One lysine stood out on the face of the target that this binder was built against. It was the only lysine in a patch otherwise rich in acidic side chains, and it sat close to an aspartate, so whatever approached it met both charges at once. The target was the putative 4-hydroxy-4-methyl-2-oxoglutarate aldolase from Bacillales, and the binder was a minibinder of 67 residues. Every structure and every binding outcome described here was computed by a structure prediction model; none was measured.

Target sequence: MNRQWKHHLLERMKKIGSTVYADVIDASNGMDYNVKPVNFKEPLVGQVRTVFLHPGDNLFLHHAIYKSAPGDILVVDGKGHTEAAYLGELMAGAAQKLGLKGIVIDGLVRDKKDLGEMDIQIYAKGFVSAGPTKEGPGLFDETISCGGVVVSPNDYLVADEDGVVVIPESVVESTLEKAEKKLEYEKARLQKIQSYSKEDEMIGTIEPDWLQQKMEKYNL
Starting binder sequence: MSPDERRRVAALFERRRRGEPLDRPERAAIARGRDLFYIHWLENGSPPLSRLTLQELDEAIIEFLRA

Computed backbone of the complex, before any changes:
């Protein structure tokens, strides 16, 4: 897959919100509700590398940062550990200088204000002051579970204020095509809703086509 | 995890150790087995695992799944 094709793919993907991707994927690929951006500026979209951490330890996150390529997103399974932050300003600063696009952590971080002012995008479950150990064990570039979602190296990720959606590499093009069609439908639907006039139109004109059919089994 | 599911996942760890390719559902099962081991480890106050190679960690996970 050449650099021009991937750039085109990613540009198309950025135009569509995480909720649309969540709607078109056949399996649950949305992370836990509390994996959120430290300070949202723009959608995070790209290909991922995976990190598995021993709870409360960040040795393999250090390793992964220095083994990653510019544009990579790190997806980090920290097991939702609540007693130590996995990352702060220094590690995020190094990752930013090395060209990483973002880091998504199933766990806590620190240095909230400084992280929020950086270009690199950090997603986490919250904040704590305490630092981690640096002993391992861990994994890099293995299939992991992160934020309740199975993630493999080279999968695609779309994240925004609503959440984090992971798209398996093997279905990224078909998922994108479905998402583009869904977005067109939603735009048409929204325009119809926004132009609705109670004086000129019956409420049924904005009722979803499927609603009455699904209500039939409830005899209402 | 049922005893049959544990045996199946343990066999997947053995296949991976032999260098055999695994498909995405099989890799997901590996990840779930690893998570189950870590939950058990956290509940039981296990000794530090930082001294284990990846192979030794896999062996510990397999032993756990078979117990």
């Amino acid at each position: 897959m050449n650099r021009q094709w991937k750039h085109h793919l990613l540009e198309r993907m950025k135009k569509i919100g995480s909720t649309v991707y969540a709607d078109v994927i056949d399996a649950s690929n949305g992370m836990d509700y509390n994996v959120k951006p430290v300070n949202f500026k723009e959608p995070l979209v790209g290909q991922v590398r995976t990190v598995f951490l021993h709870p409360g330890d960040n040795l393999f996150l250090h390793h992964a940062i220095y083994k990653s390529a510019p544009g990579d997103i790190l997806v980090v399974d920290g097991k939702g550990h609540t007693e130590a932050a996995y990352l702060g300003e220094l590690m995020a600063g190094a990752a930013q200088k090395l060209g990483l696009k973002g880091i998504v952590i199933d766990g806590l971080v620190r240095d909230k204000k400084d992280l929020g002012e950086m270009d690199i995008q950090i997603y986490a479950k919250g904040f704590v002051s305490a630092g981690p150990t640096k002993e391992g064990p861990g994994l890099f570039d293995e299939t992991i579970s992160c934020g309740g979602v199975v993630v493999s190296p080279n999968d695609y990720l779309v994240a925004d204020e609503d959440g984090v959606v992971v798209i398996p590499e093997s279905v990224v093009e078909s998922t994108l095509e479905k998402a583009e069609k869904k977005l067109e439908y939603e735009k048409a639907r929204l325009q119809k809703i926004q132009s609705y006039s109670k004086e000129d139109e019956m409420i049924g004109t904005i009722e979803p086509d499927w609603l009455q059919q699904k209500m039939e089994k409830y005899n209402l | 995890m049922s005893p049959d599911e544990r045996r199946r996942v343990a066999a997947l760890f053995e296949r991976r150790r032999r260098g055999e390719p695994l498909d995405r559902p099989e890799r997901a099962a590996i990840a779930r087995g690893r998570d189950l081991f870590y939950i058990h480890w956290l509940e039981n106050g296990s000794p530090p695992l930082s001294r284990l190679t990846l192979q030794e960690l896999d062996e510990a996970i397999i032993e756990f799944l078979r117990a």

The lysine was K79 of the target, and its acidic neighbor was D77. Around them lay a greasy strip (F52, H54, P55), a loop running from T133 through E135, G136 and P137 to L139, and a more polar edge with E142, T143, I144, V150, S152 and D155. The starting binder covered this surface mostly with its second helix. Its D35 formed a salt bridge with K79 while sitting close to the like charge of D77, Y38 lay against F52, H54 and P55, and R34 covered F52 and L139. On the first helix, R16 paired with E142. A loop carrying L49 and S50, followed by L54 on the third helix, faced the target's 133–139 loop. Each design below was compared with the working design, meaning the best one so far.

The first design carried the mutations S50F and L54I. Predicted binding with both in the binder: improved. In the third helix, L54 had rested on the target's L139, and I54 still did. In the loop, S50 had touched E135, whereas F50 found no steady partner. Elsewhere Y38 reached K79 and W41 reached P55, while R34 lost its H-bond to the backbone of T143. I54 probably suited L139 because it was just as nonpolar as leucine, but the contacts did not show which mutation brought the gain. F50 and I54 both entered the working design.

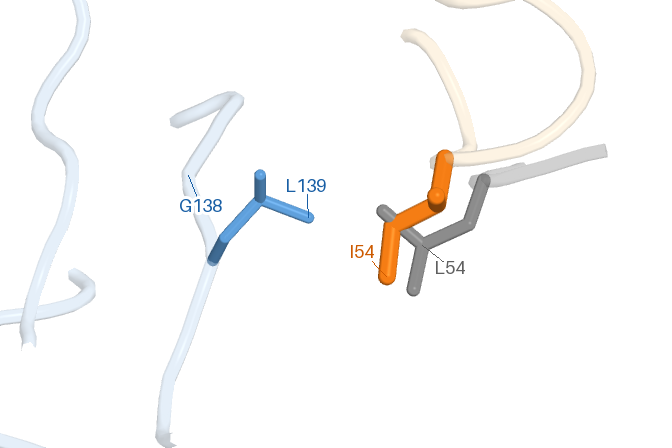
L54I in the binder's third helix, with the old side chain in gray, the new one in orange and the target's G138 and L139 in blue. Each close-up shows one of several predicted models, with close polar atoms joined by dashes; the description keeps to bonds found in a majority of the models.

The next design carried L49Y and R51N, both in the loop. With them, the binder was expected to bind the target less avidly. L49 had been packed against the target's H54, and Y49 made only slight contact there. R51 had grazed E135, and N51 did no more. R34 recovered its H-bond to the T143 backbone and L42 settled on P55, though W41 let go of P55. The weakened contact with H54 may have outweighed those gains. L49 and R51 stayed.

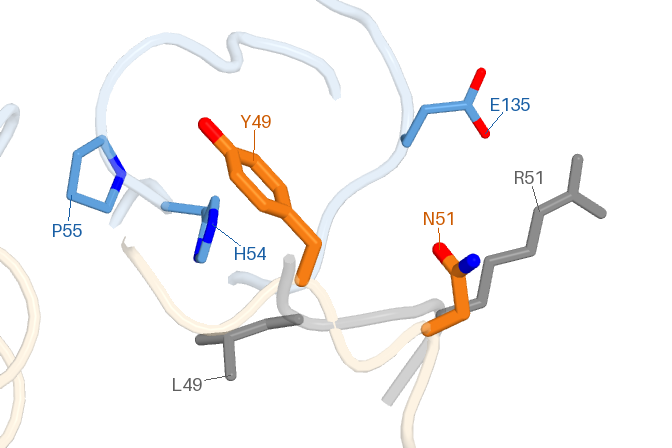
L49Y and R51N in the binder's loop, beside the target's H54, P55 and E135.

Then came F50I, R51G and A67Q. Relative to the working design, this trio was predicted to bind better. F50 had lacked a steady contact, and I50 now lay against E135 of the target. R51 had only brushed E135, while G51 formed a backbone-to-backbone H-bond with G136. Q67, at the tail of the binder, touched nothing, just like A67. R34 again H-bonded to the T143 backbone, and L42 replaced W41 on P55. Having no side chain, glycine may have let the two backbones come together, although the three mutations were never separated. I50, G51 and Q67 were carried forward.

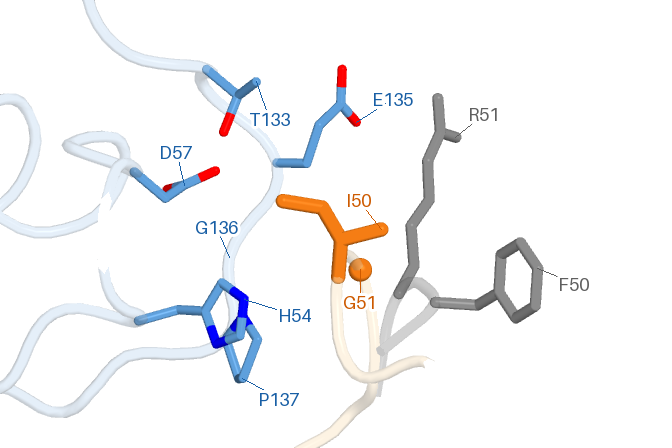
F50I and R51G in the binder's loop, facing the target's T133, E135, G136 and P137, with H54 and D57 nearby.

The following design combined R34K, L42H and L49M. Once these were introduced, the predicted interaction between binder and target weakened greatly. In the working design R34 covered F52 and H-bonded to the backbone of T143, L42 sat on P55, and L49 sat on H54. The model could not place the new binder with confidence, so there were no replacement contacts to read. One plausible factor was the polar histidine, a poorer match than leucine for nonpolar P55. The working design was unchanged.

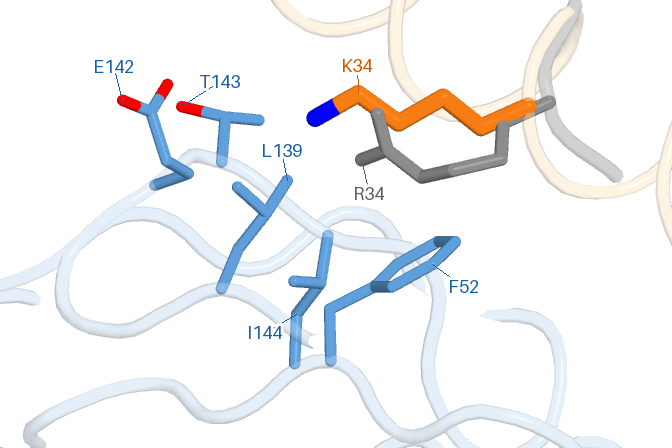
R34K in the binder's second helix, near the target's F52, L139, E142, T143 and I144.

A28G and A31G were tried together on the second helix. The predicted complex of the target and this binder was likely far looser than with the working design. A28 had touched V150, and A31 had touched T143 and I144. With glycine at both positions, the binder had no reliable placement. Glycine removes the small nonpolar methyl group and also makes a helix more flexible, so either effect could have contributed. Both alanines were retained.

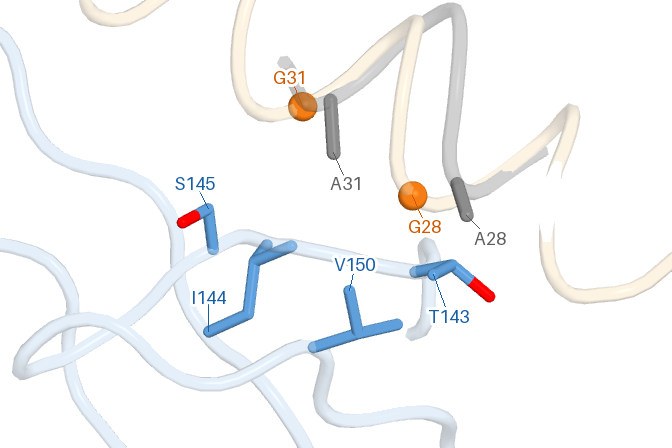
A28G and A31G in the binder's second helix, against the target's T143, I144, S145 and V150.

Another design brought D35L, Y38S and I50N. Predicted binding with these three in the binder: much worse. D35 had held K79 by a salt bridge and S145 by an H-bond, despite its closeness to D77. Y38 had covered F52, H54, P55 and K79 and H-bonded to H54, and I50 had rested on E135. None of the substitutes could be placed dependably. Leucine cannot answer the charge of K79 and serine has no aromatic ring, which probably mattered, but the trio could not be split. D35, Y38 and I50 remained.

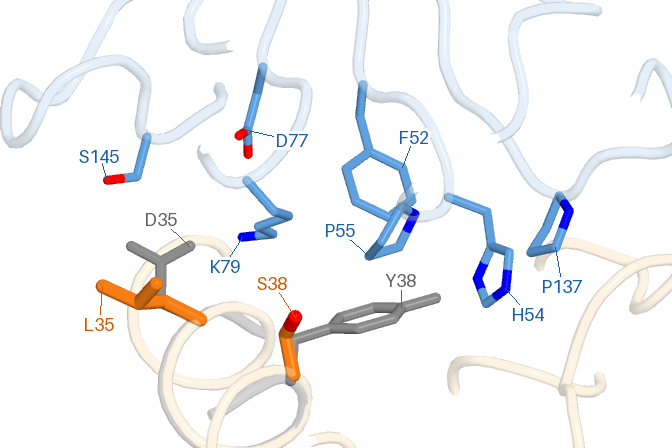
D35L and Y38S in the binder, laid onto the earlier design's pose, with the target's F52, H54, P55, D77, K79, P137 and S145.

R27A, L49I and I50M followed. With them, the binder was predicted to bind the target less avidly. R27 had both packed against T143 and H-bonded to it; A27 kept the packing alone. The loop hardly changed, with I49 still on H54 and M50 still on E135. A31 no longer touched T143. The missing H-bond was the likeliest cause, since alanine has no polar side chain to form one. The working design kept R27, L49 and I50.

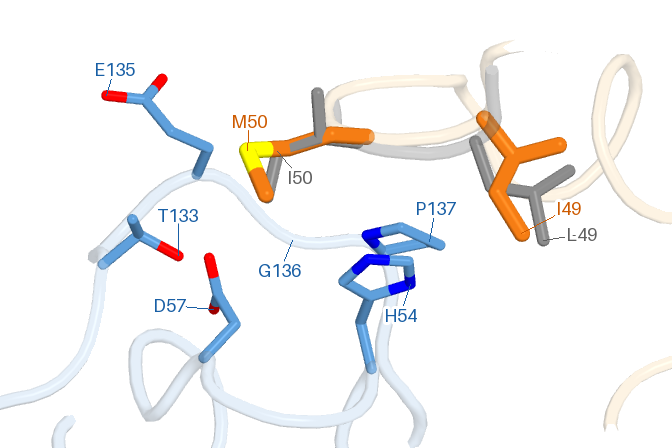
L49I and I50M in the binder's loop, around the target's H54, T133, E135, G136 and P137, with D57 nearby.

A31R and Y38F were the next pair. Relative to the working design, they were predicted to bind far worse. A31 was a small contact on T143 and I144. Y38 lay over F52, H54, P55 and K79 and H-bonded to H54. Phenylalanine keeps the ring but has no hydroxyl, and arginine puts a long, charged side chain where a methyl group had been. Either could have hurt, and without a trustworthy pose the two could not be told apart. A31 and Y38 stayed in place.

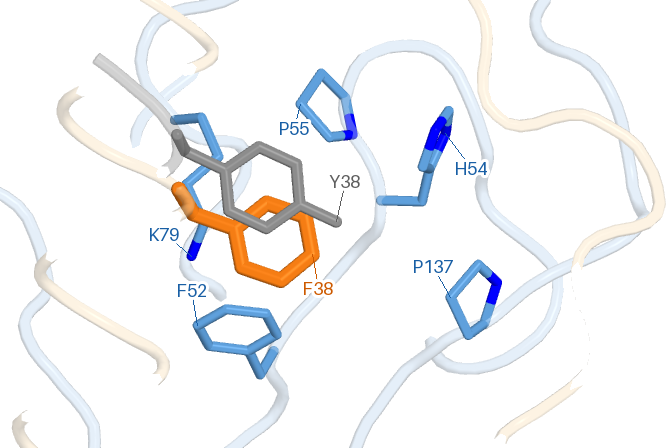
Y38F in the binder's second helix, over the target's F52, H54, P55, K79 and P137.

The design after that carried R32L, I50M and L52F. Once they were introduced, the interaction between binder and target was predicted to strengthen. R32 had touched V150, and L32 did the same. I50 had rested on E135, and M50 covered both T133 and E135. L52 had only skimmed P137, whereas F52 packed against it. An aromatic ring against a proline is usually favorable, which may explain part of the gain, but the three mutations arrived together. L32, M50 and F52 joined the working design.

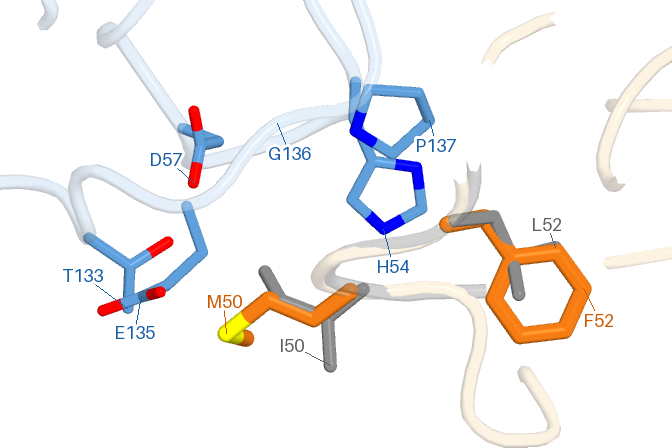
I50M and L52F in the binder's loop, facing the target's T133, E135, G136 and P137, with H54 and D57 nearby.

R16K, R27H and D58Y were then combined. The predicted complex with this binder was likely far looser than with the working design. R16 had formed a salt bridge with E142, R27 had packed on and H-bonded to T143, and D58, on the third helix, had touched no target residue. No confident placement came out. Lysine keeps the positive charge of arginine, so loss of charge at position 16 could not be the reason, and the old contacts did not settle the matter. All three original residues were kept.

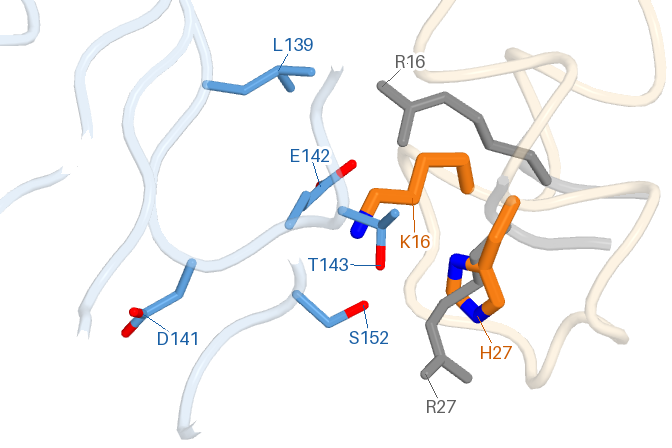
R16K and R27H in the binder, laid onto the earlier design's pose, near the target's L139, D141, E142, T143 and S152.

A narrower design had R16K and D58Y only, leaving R27 intact. Predicted binding with this pair in the binder: much worse. The salt bridge from R16 to E142 was again the only target contact at stake, and again the model offered no dependable pose. The comparison showed that R27H was not needed for a large predicted loss. It did not show whether K16 or Y58 was responsible, and the contacts gave no explanation. R16 and D58 stayed.

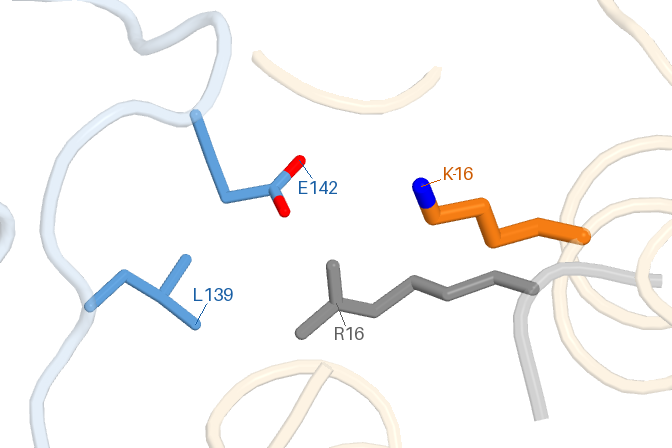
R16K in the binder's first helix, beside the target's L139 and E142.

R16Q, A31F and L49T came next. With these, the binder was expected to bind the target far less avidly. R16 had paired with E142, A31 had fitted against T143 and I144, and L49 had covered H54. The new side chains had no reliable positions. Glutamine is uncharged and cannot form a salt bridge with E142, which may have been one cause among the three. The working design held on to R16, A31 and L49.

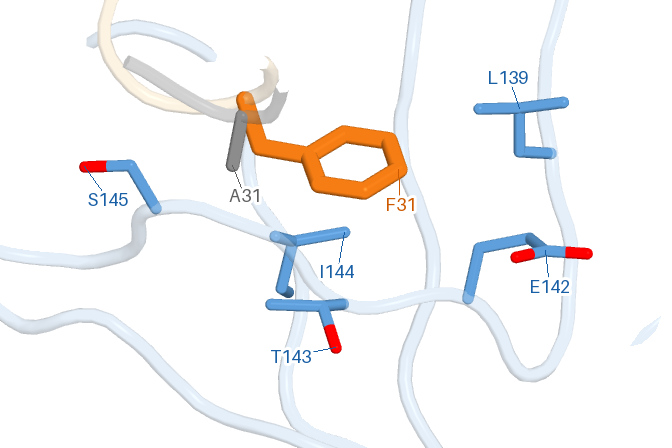
A31F in the binder's second helix, against the target's L139, E142, T143, I144 and S145.

Three mutations on the second helix, A28F, L32I and Y38K, were tested together. Relative to the working design, they were predicted to bind far worse. A28 and L32 had both lain against V150, while Y38 had spanned F52, H54, P55 and K79 with an H-bond to H54. The pose was lost. Lysine at position 38 would bring a positive charge towards K79 and give up the aromatic ring, a likely but unproven contributor. A28, L32 and Y38 were retained.

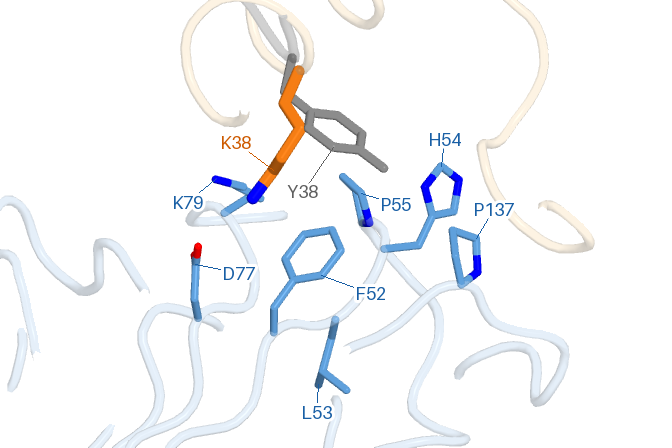
Y38K in the binder, laid onto the earlier design's pose, near the target's F52, L53, H54, P55, D77, K79 and P137.

R34S, Y38P and F52L made up another design. Once they were introduced, the predicted interaction between binder and target weakened greatly. R34 had covered F52 of the target, Y38 had kept its broad contact with F52, H54, P55 and K79, and the binder's own F52 had packed on P137. No confident pose replaced that arrangement. Proline tends to break a helix, so Y38P may have disturbed more than its own contacts. The working design again stood.

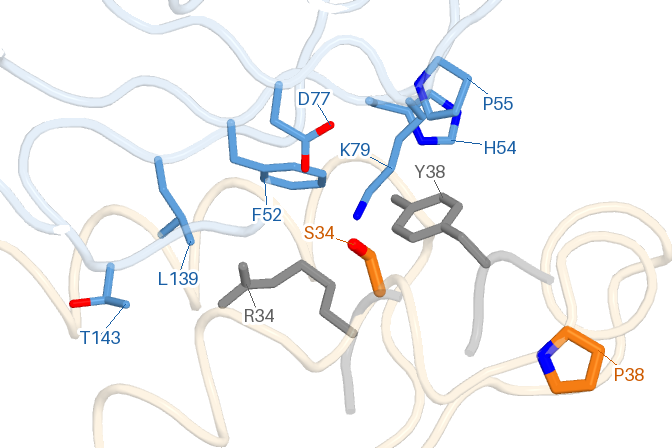
R34S and Y38P in the binder, laid onto the earlier design's pose, with the target's F52, H54, P55, D77, K79, L139 and T143.

The design with Y38L and I54S could be placed on the target. Even so, its predicted complex was likely far looser than with the working design. L38 kept F52 and K79 but lost H54, P55 and the H-bond to H54. I54 had packed on G138 and L139, and S54 scarcely met them. L49 gained P137, but L32 left V150, W41 left H54, and G51 lost its backbone H-bond with G136. Polar serine was probably a poor match for L139, though Y38L may have cost as much or more. Y38 and I54 remained.

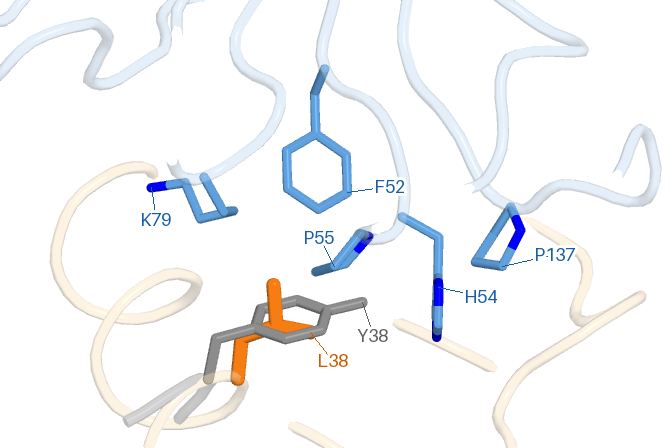
Y38L in the binder's second helix, over the target's F52, H54, P55, K79 and P137.

A further design carried R16D, R27L and D35N. Predicted binding with these in the binder: much worse. The binder shifted on the target. D16 had no steady contact where R16 had paired with E142, and L27 made only faint contact with T143, V150 and S152. N35 H-bonded to D77 and K79 but had no salt bridge to offer. R24 gained V150, A31 exchanged T143 for S145, and Y38 added P137, while L32 lost V150 and R34 lost F52. Aspartate at position 16 would repel E142, which may have helped push the binder out of place. R16, R27 and D35 were kept.

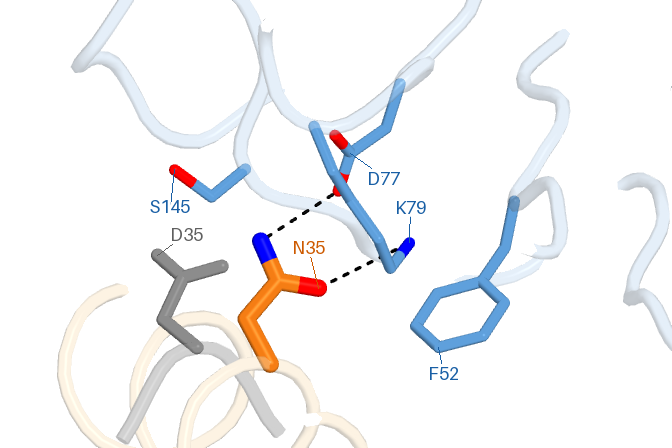
D35N in the binder's second helix, near the target's F52, D77, K79 and S145.

The best design overall was therefore the one that had gained R32L, I50M and L52F on top of the earlier accepted mutations. It was predicted to bind far better than the starting binder, and its interface was modelled with confidence.

Best binder sequence: MSPDERRRVAALFERRRRGEPLDRPERAAIALGRDLFYIHWLENGSPPLMGFTIQELDEAIIEFLRQ

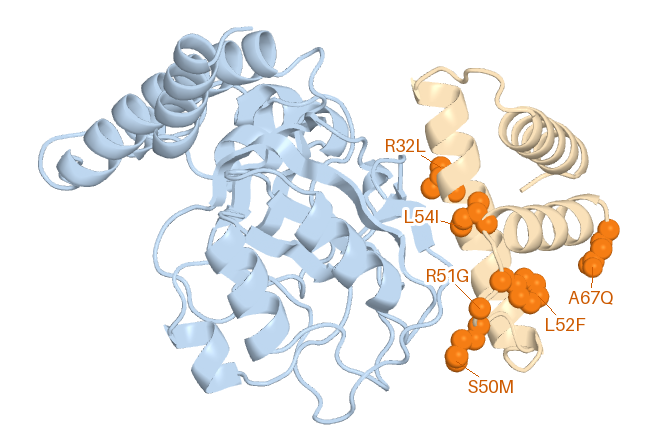
The whole complex of the best design, with the target in pale blue, the binder in pale orange and the side chains that differ from the start as orange spheres.

What the predictions favored for this target was a second helix with a mixed character. Position 38 wanted tyrosine, able to cover F52, H54, P55 and K79 and to H-bond to H54: serine, phenylalanine, lysine, proline and leucine all appeared in designs predicted to fare far worse, though always with other mutations. Position 35 favored an acid for K79, even beside D77; leucine and asparagine both came in losing sets. Arginine was favored at 16, 27 and 34, facing E142, T143 and F52. Keeping the charge with lysine did not rescue the sets that changed 16 or 34, but no single swap was isolated. Positions 28 and 31 favored small alanine, as the sets with glycine or larger side chains there all lost.

Nonpolar side chains suited the rest: leucine at 32 against V150, leucine at 49 against H54, methionine at 50 against T133 and E135, phenylalanine at 52 against P137, and isoleucine at 54 against G138 and L139. Glycine at 51 went with a backbone H-bond to G136. The changes to avoid were polar residues at 50 or 54, bulk or glycine at 28 and 31, and loss of the ring at 38. Position 58 also called for caution: it touched nothing on the target, yet both designs with D58Y, each also carrying R16K, were predicted to fail badly.